# Side chains at the interface of a minibinder and a Chlamydia protein

The target is a DUF5070 domain-containing protein from Chlamydia.

Target sequence: MRAVLHLEHKRYFQNHGHILFEGLAPVSDCKQLEAELKLFLKEVAVVKDRHLQRWRENVHRTLPEVQMIVKRVRLDHLAAELTHRSRVALVRDLWVQKQEEIFFDDCDCSVLLCLSGEKAGWGLFFSGEYPQDVFNWGAGDTAIILRFSSAGFPN

Starting binder sequence: MKVDIIRRPGLVIFIFKVEEGGEEWEVAMVVAALGDIFSFRISIEPVDSDDEENDIFFDQDVEVPPGKTYEEAFEELLEVVIEQIREHLRRR

The predicted pose of the binder on its target:
């Protein structure tokens, strides 16, 4: 789906620091990414379990499915529009199971994209710290948090 | 040296052990072909220690001239892995 932002979406984000879109990304793309992540982690677990958390970070450097979703949905374009930037790029990501795993990042905009369960394909855009009690996904389901930054681009 | 290799389209994982500084180290190199670069993500862990302070994790991008294979990039990065271990040991 090609998302189009209205003034009301930008105003809401400006006022609240976050905005939720139901059906932001195709459910099939999200489930495919989760499947590829699970397979990848199983394959690297041969080394040692204590570093599996690090392999959940910056998976866009390993799995092209992350950038494919970003491009298909134009997540970078949406993040730029919501934050009044001309351009942003995906700089970091983290595959998470619980919101307690979400740490502060000084990027310009973050997108939490649900990968499985009833909310697969839903996405929450936010600036700053993750907004507590705004959005929860189901137990046993996973999400990826995508961090976008304008560093190195003109504003 | 025995290297376990997992291959998928656009992704190769090399898993192997090296001996350096009188210790054995387990290495995973994950290589993704991302446009005109190979993106390496590398984990190095001592086999006989569970102390996380001895673990090494780093990323490195390598430009891909025409005809360069994953195996050629592996050989280049193996030298980097050995040097990372040596530098770590110097800091102990």
């Amino acid at each position: 789906m090609r998302a189009v932002l209205h003034l009301e979406h930008k105003r809401y984000f400006q006022n609240h620091g976050h905005i939720l879109f139901e059906g932001l990304a195709p459910v099939s793309d999200c489930k495919q990414l989760e499947a590829e992540l699970k397979l990848f982690l199983k394959e690297v677990a041969v080394v040692k379990d204590r570093h599996l958390q690090r392999w959940r970070e910056n998976v866009h450097r390993t799995l092209p499915e992350v950038q494919m979703i970003v491009k298909r949905v134009r997540l970078d374009h949406l993040a730029a529009e919501l934050t009044h930037r001309s351009r942003v790029a995906l700089v970091r990501d983290l595959w998470v199971q619980k919101q307690e795993e979400i740490f502060f990042d000084d990027c310009d905009c973050s997108v939490l994209l649900c990968l499985s369960g009833e909310k697969a394909g839903w996405g929450l855009f936010f600036s700053g710290e993750y907004p507590q009690d705004v959005f929860n996904w189901g137990a046993g389901d996973t999400a990826i948090i995508l961090r976008f930054s304008s560093a190195g681009f003109p504003n | 040296m025995k290297v376990d290799i997992i291959r998928r389209p656009g992704l190769v994982i090399f898993i192997f052990k090296v001996e350096e500084g009188g210790e054995e180290w387990e290495v995973a190199m994950v290589v993704a072909a991302l446009g005109d670069i190979f993106s390496f993500r590398i984990s190095i862990e001592p086999v006989d220690s569970d102390d996380e302070e001895n673990d090494i994790f780093f990323d490195q991008d390598v430009e891909v001239p025409p005809g360069k294979t994953y195996e050629e990039a592996f050989e280049e990065l193996l030298e980097v892995v050995i040097e990372q271990i040596r530098e770590h040991l110097r800091r102990r």

Every structure and outcome here reflects a computed prediction of the interface, not a laboratory measurement.

## The central strands around the target's Trp55

The first mutant combines A28V and E45V. The binder's Ala28, on strand 3, only grazes the target's Val47 and Trp55, while Glu45, on strand 4, rests against the target's Lys48 and His51. Compared with the starting design, the pair is predicted to enhance affinity.

Val28 now reaches the target's Val44 and Trp55, whereas Val45 makes only glancing contacts. The larger side chain at 28 probably fills hydrophobic space that alanine leaves open, though either edit could be responsible. This mutant becomes the parent, the best design so far, on which further edits are made.

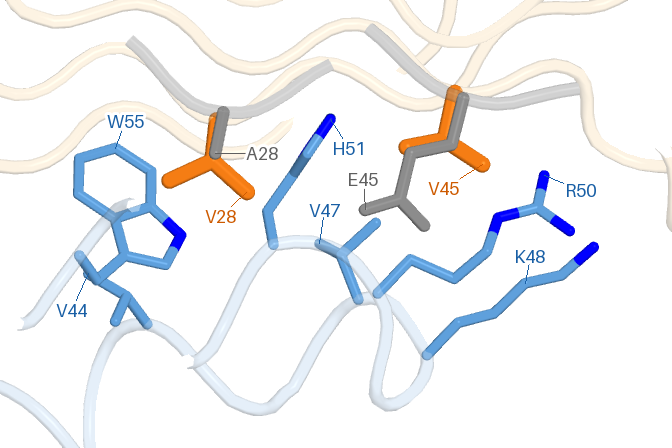
E45V and A28V near the target's Val44, Lys48, His51 and Trp55, with old side chains in gray, new ones in orange and target residues in blue. The close-ups each come from a single predicted structure, whose polar contacts are dashed; the text counts only contacts that most of the models share.

F40S replaces the binder's Phe40, a strand 4 residue that just brushes the target's Arg61. What the edit does, in the prediction, is boost binding. Serine is no more involved with Arg61, but the binder's Val30 and Arg41 both gain contact with the target's Thr62. The sheet may settle differently, since the contacts at position 40 do not explain the gain. F40S joins the parent.

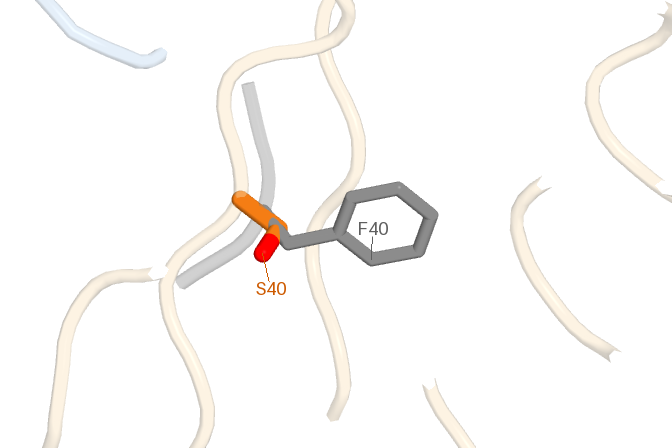
F40S, with no target residue near enough to be drawn.

R41H changes the next position along. The binder's Arg41 lies against the target's Trp55, Arg61 and Thr62 and hydrogen-bonds to the target backbone at Arg54 and Glu57. In this mutant, predicted recognition of the target is far poorer than in the parent. His41 retains only the Trp55 contact, probably because it lacks arginine's reach toward those backbone carbonyls. The parent keeps Arg41.

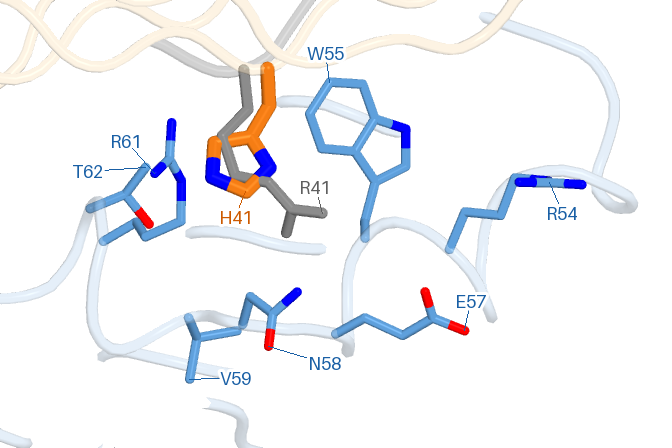
R41H beside the target's Arg54, Trp55, Glu57, Arg61 and Thr62.

F57A removes the ring of the binder's Phe57, which sits on strand 5 against the target's His51, Arg54 and Trp55. Modelled binding after this edit is far worse than that of the parent. Ala57 reaches only Arg54. The neighboring binder residues Phe58 and Asp59 gain polar contacts with that arginine, but these apparently cannot replace a broad aromatic surface. Phe57 stays.

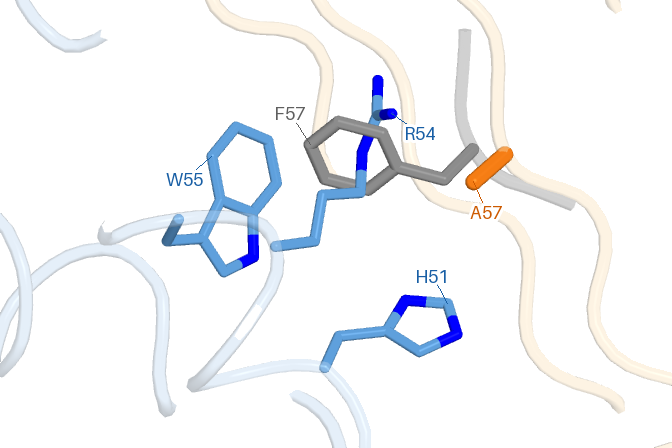
F57A with the target's His51, Arg54 and Trp55.

V30F and A32I enlarge two side chains on strand 3. The binder's Val30 touches the target's Phe40, Trp55 and Thr62, and its Ala32 also meets that threonine. Together the edits are predicted to reduce affinity greatly relative to the parent.

Ile32 still meets Thr62, but Phe30 trades the target's Phe40 and Thr62 for Val44, and the binder's Ile6 and Ile13 lose contacts. The added bulk may shift the sheet across the target. Neither edit is kept.

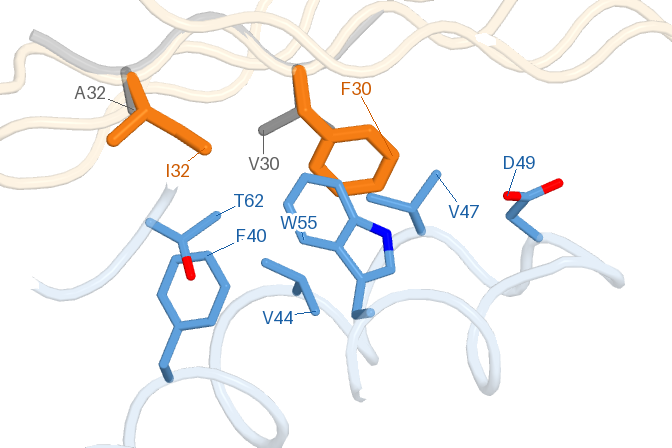
V30F and A32I near the target's Phe40, Val44, Trp55 and Thr62, with the old binder laid onto the new pose.

## Across the sheet, from strand 1 to strand 5

The next mutant pairs I6M with D59L. The binder's Ile6, on strand 1, leans on the target's Glu43, and Asp59, on strand 5, forms a salt bridge with the target's Arg61. The computed effect is a large drop in binding. Both new side chains touch the same partners, but leucine cannot pair with a positive charge. The missing salt bridge is a plausible cause, although methionine may contribute. The parent is unchanged.

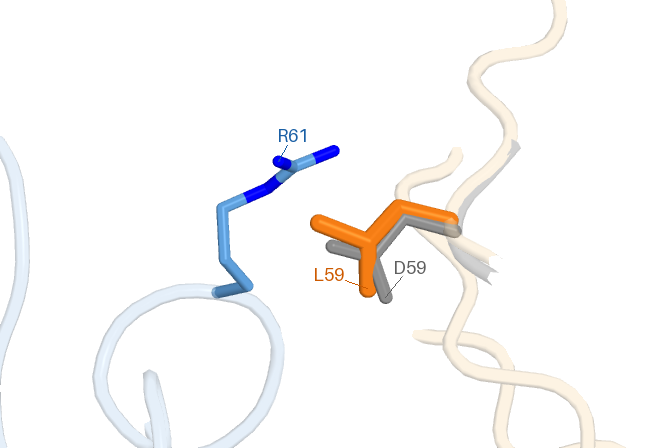
D59L next to the target's Arg61.

V62L lengthens the binder's Val62, a strand 5 residue with no lasting contact with the target. Predicted recognition in this mutant is about equal to that of the parent. Leucine does not engage the target either, which probably explains the tolerance. The edit is not carried forward.

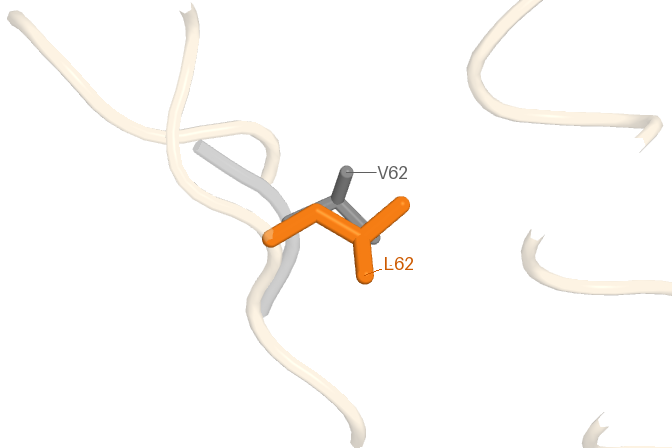
V62L, with no target residue close enough to show.

R41Q and F57Y revisit the binder's Arg41 and Phe57, which both contact the target's Arg54 and Trp55. Binding after these edits is expected to be far worse than that of the parent.

Gln41 hydrogen-bonds to the target's Thr62 and Glu57 backbone but gives up Arg54 and Arg61. Tyr57 gains a hydrogen bond to the target's His51 and leaves Trp55. As with F57A, new polar contacts seem a poor exchange for the original fit, though the two edits' shares cannot be separated. Both are set aside.

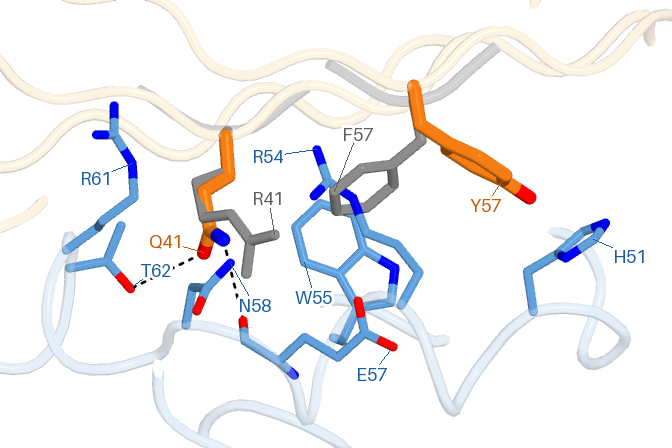
R41Q and F57Y among the target's His51, Arg54, Trp55, Glu57, Arg61 and Thr62.

I15F and V28M alter strands 2 and 3. The binder's Ile15 touches the target's Val46, and Val28 meets the target's Val44 and Trp55. Compared with the parent, this pair is predicted to lower affinity sharply. Met28 keeps the same partners, while Phe15 switches to the target's Val47, with which the binder's Glu26 loses contact. Crowding in an already filled patch is one possible reason. Ile15 and Val28 remain.

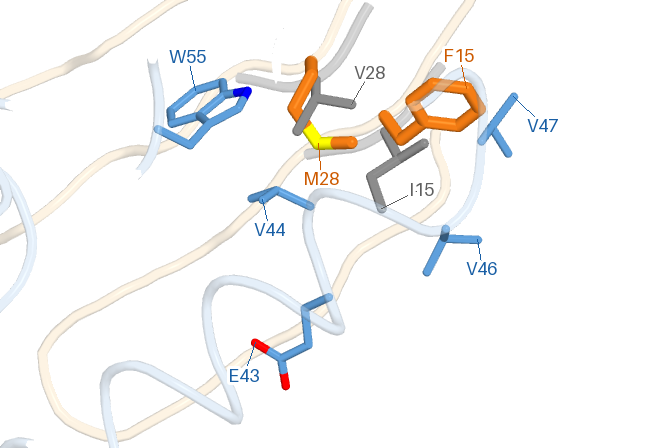
V28M and I15F facing the target's Val44, Val46, Val47 and Trp55.

V30Q puts an amide where the binder's Val30 meets the target's Phe40, Trp55 and Thr62. What this does is cut predicted binding substantially. Gln30 keeps those neighbors and even adds a hydrogen bond to Thr62. Burying a polar group between aromatic rings probably costs more in lost hydration than the bond returns. Taken with the V30F mutant, this suggests a site suited to a compact hydrophobic residue, and the parent retains valine.

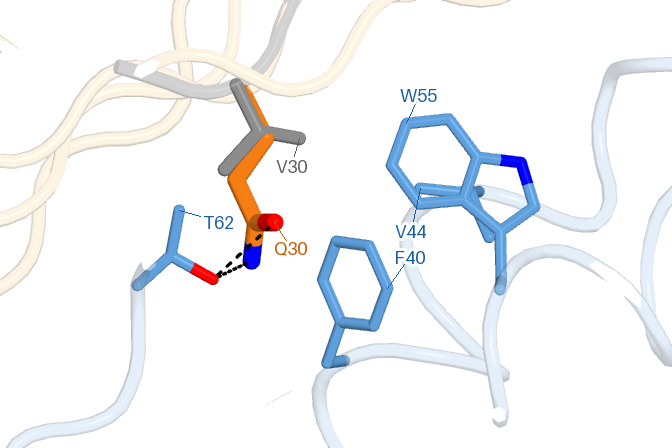
V30Q amid the target's Phe40, Val44, Trp55 and Thr62.

## The rim of the interface and its surroundings

R8F and D61E edit opposite edges of the sheet. The binder's Arg8 touches the target's Leu39 and forms a salt bridge with its Glu43, while the binder's Asp61 pairs with the target's Arg61. In this mutant, modelled recognition is poorer than in the parent. Glu61 preserves its salt bridge, whereas Phe8 lies against Leu39 and Glu43 with no charge to offer. That makes position 8 the likelier cause, and neither edit is adopted.

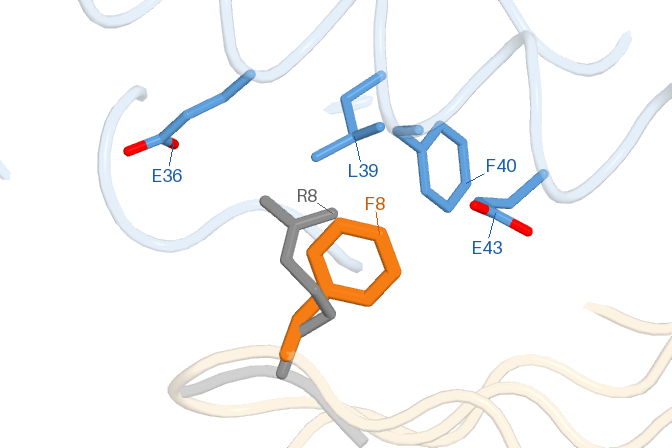
R8F beside the target's Glu36, Leu39, Phe40 and Glu43.

R8P changes the same arginine, this time alongside D55K. The binder's Asp55, in a loop, forms a salt bridge with the target's Arg50 and touches its His51. Computed binding after these edits is far worse than that of the parent.

Pro8 still touches the target's Glu43 and Lys55 its His51, but neither forms a salt bridge. Proline may also distort strand 1, and lysine may be repelled by the target's Arg50. The parent stays as it is.

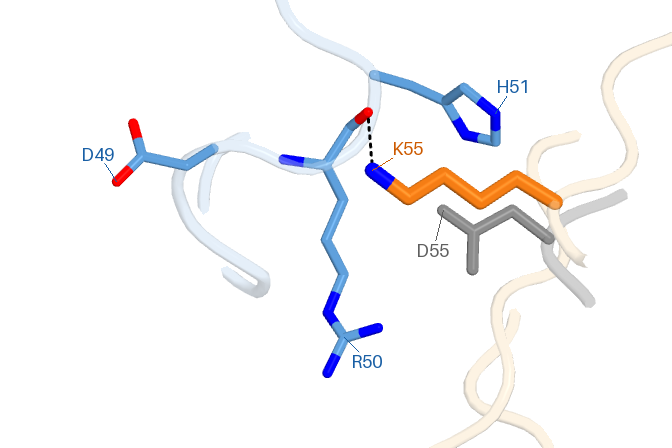
D55K near the target's Asp49, Arg50 and His51.

L11R comes with E26T. The binder's Leu11, on strand 2, only skims the target's Thr62 and Leu63, and Glu26, on strand 3, rests on the target's Val47. Relative to the parent, the pair is predicted to enhance affinity.

Arg11 forms salt bridges with the target's Glu36 and Glu65 and lies along its Leu63, while Thr26 keeps the Val47 contact. A long, positive side chain reaching this acidic pair is the likely reason, though L11R is not tested alone. Both edits enter the parent.

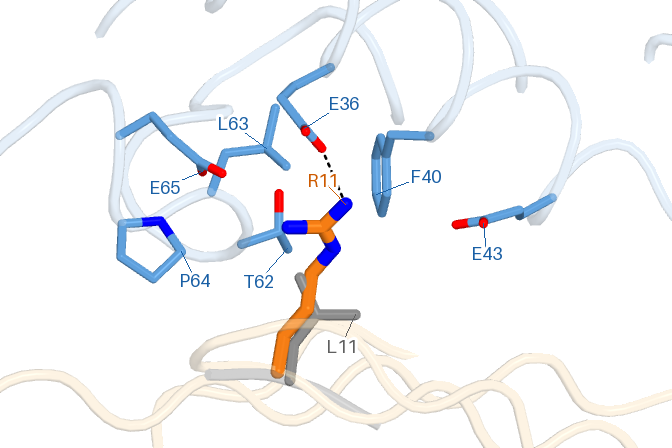
L11R with the target's Glu36, Thr62, Leu63 and Glu65.

S49Q and E52D fall in the binder loop beside the target's Arg50, which Ser49 hydrogen-bonds through its backbone and Glu52 touches. In the prediction, they leave binding essentially as it was. Gln49 keeps the bond, which needs no particular side chain. Asp52 scarcely reaches Arg50, but a new backbone bond from the binder's Asp51 may compensate. The edits are not retained.

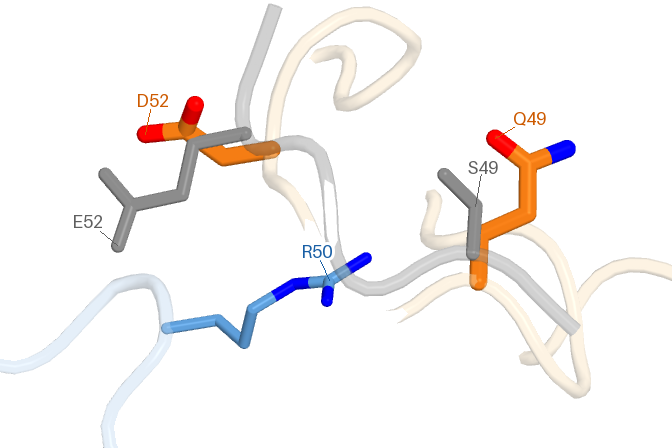
S49Q and E52D around the target's Arg50.

K68M and E79P change the binder's Lys68, in a loop, and Glu79, in its helix, neither of which holds a stable contact with the target. Predicted recognition in this mutant roughly matches that of the parent. The new residues also stay out of the interface, which is probably why. Proline can still destabilize a helix, so similar binding need not mean an equally stable fold. The parent takes neither edit.

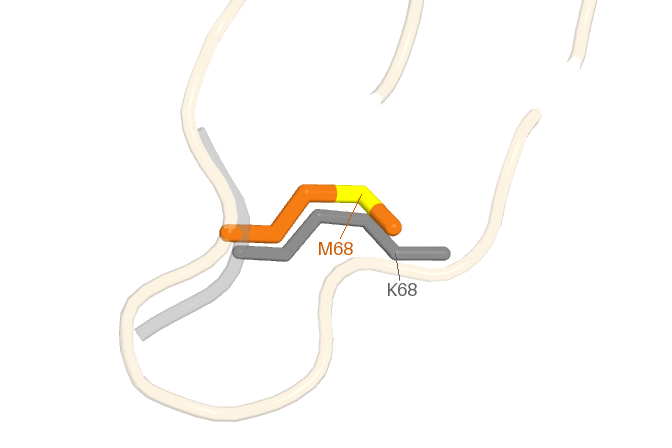
K68M, with no target residue in drawing range.

I6N and I13F edit strands 1 and 2. Both binder isoleucines touch the target's Glu43, and Ile13 also meets the target's Phe40. Binding after these edits is predicted to be far worse than that of the parent.

Asn6 no longer engages the target. Phe13 adds the target's Val44 to its contacts, but the binder's Arg11 loses its bridge to the target's Glu65. Lost packing at 6, extra bulk at 13, or both may unsettle the interface, and the isoleucines stay.

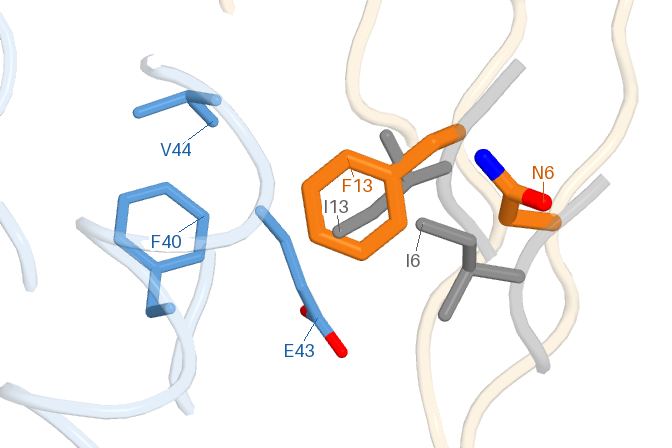
I13F and I6N by the target's Phe40, Glu43 and Val44.

## The interface as a whole

The best design overall carries L11R, E26T, A28V, F40S and E45V. Its interface is modelled with confidence, and it is predicted to bind far better than the starting design.

Final binder sequence: MKVDIIRRPGRVIFIFKVEEGGEEWTVVMVVAALGDIFSSRISIVPVDSDDEENDIFFDQDVEVPPGKTYEEAFEELLEVVIEQIREHLRRR

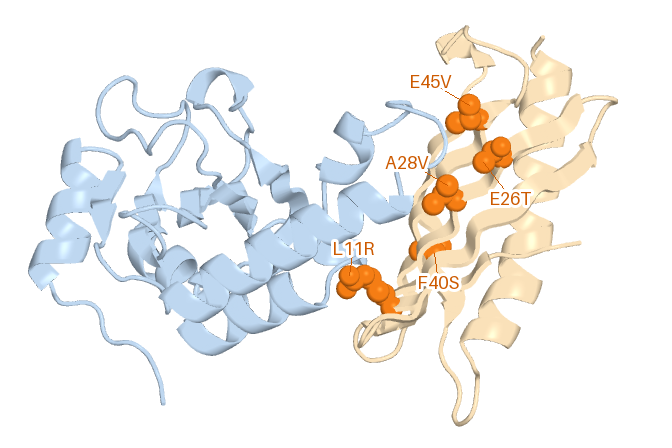
The whole final complex, with the target in pale blue, the binder in pale orange and side chains that differ from the start as orange spheres.

The predictions favor a sheet that covers the target's Phe40, Val44, Val46 and Trp55 with aliphatic side chains: isoleucine at binder positions 13 and 15, and valine at 28 and 30, flanked by Ile6 and Ala32. Single edits give the clearest support for Val30, for Phe57 against the target's Trp55, and for Arg41 reaching the target backbone. They also favor serine over phenylalanine at binder position 40.

Around this center, the predictions favor complementary charges. The binder's Arg8 and Arg11 face the target's Glu43, Glu36 and Glu65, while its Asp55, Asp59 and Asp61 face the target's Arg50 and Arg61. Mostly on the evidence of paired edits, they argue against adding bulky side chains to the center or removing the salt bridges at the rim. They also argue against placing a polar group at position 30 or shortening the side chains at 41 and 57, even when a new hydrogen bond appears in return.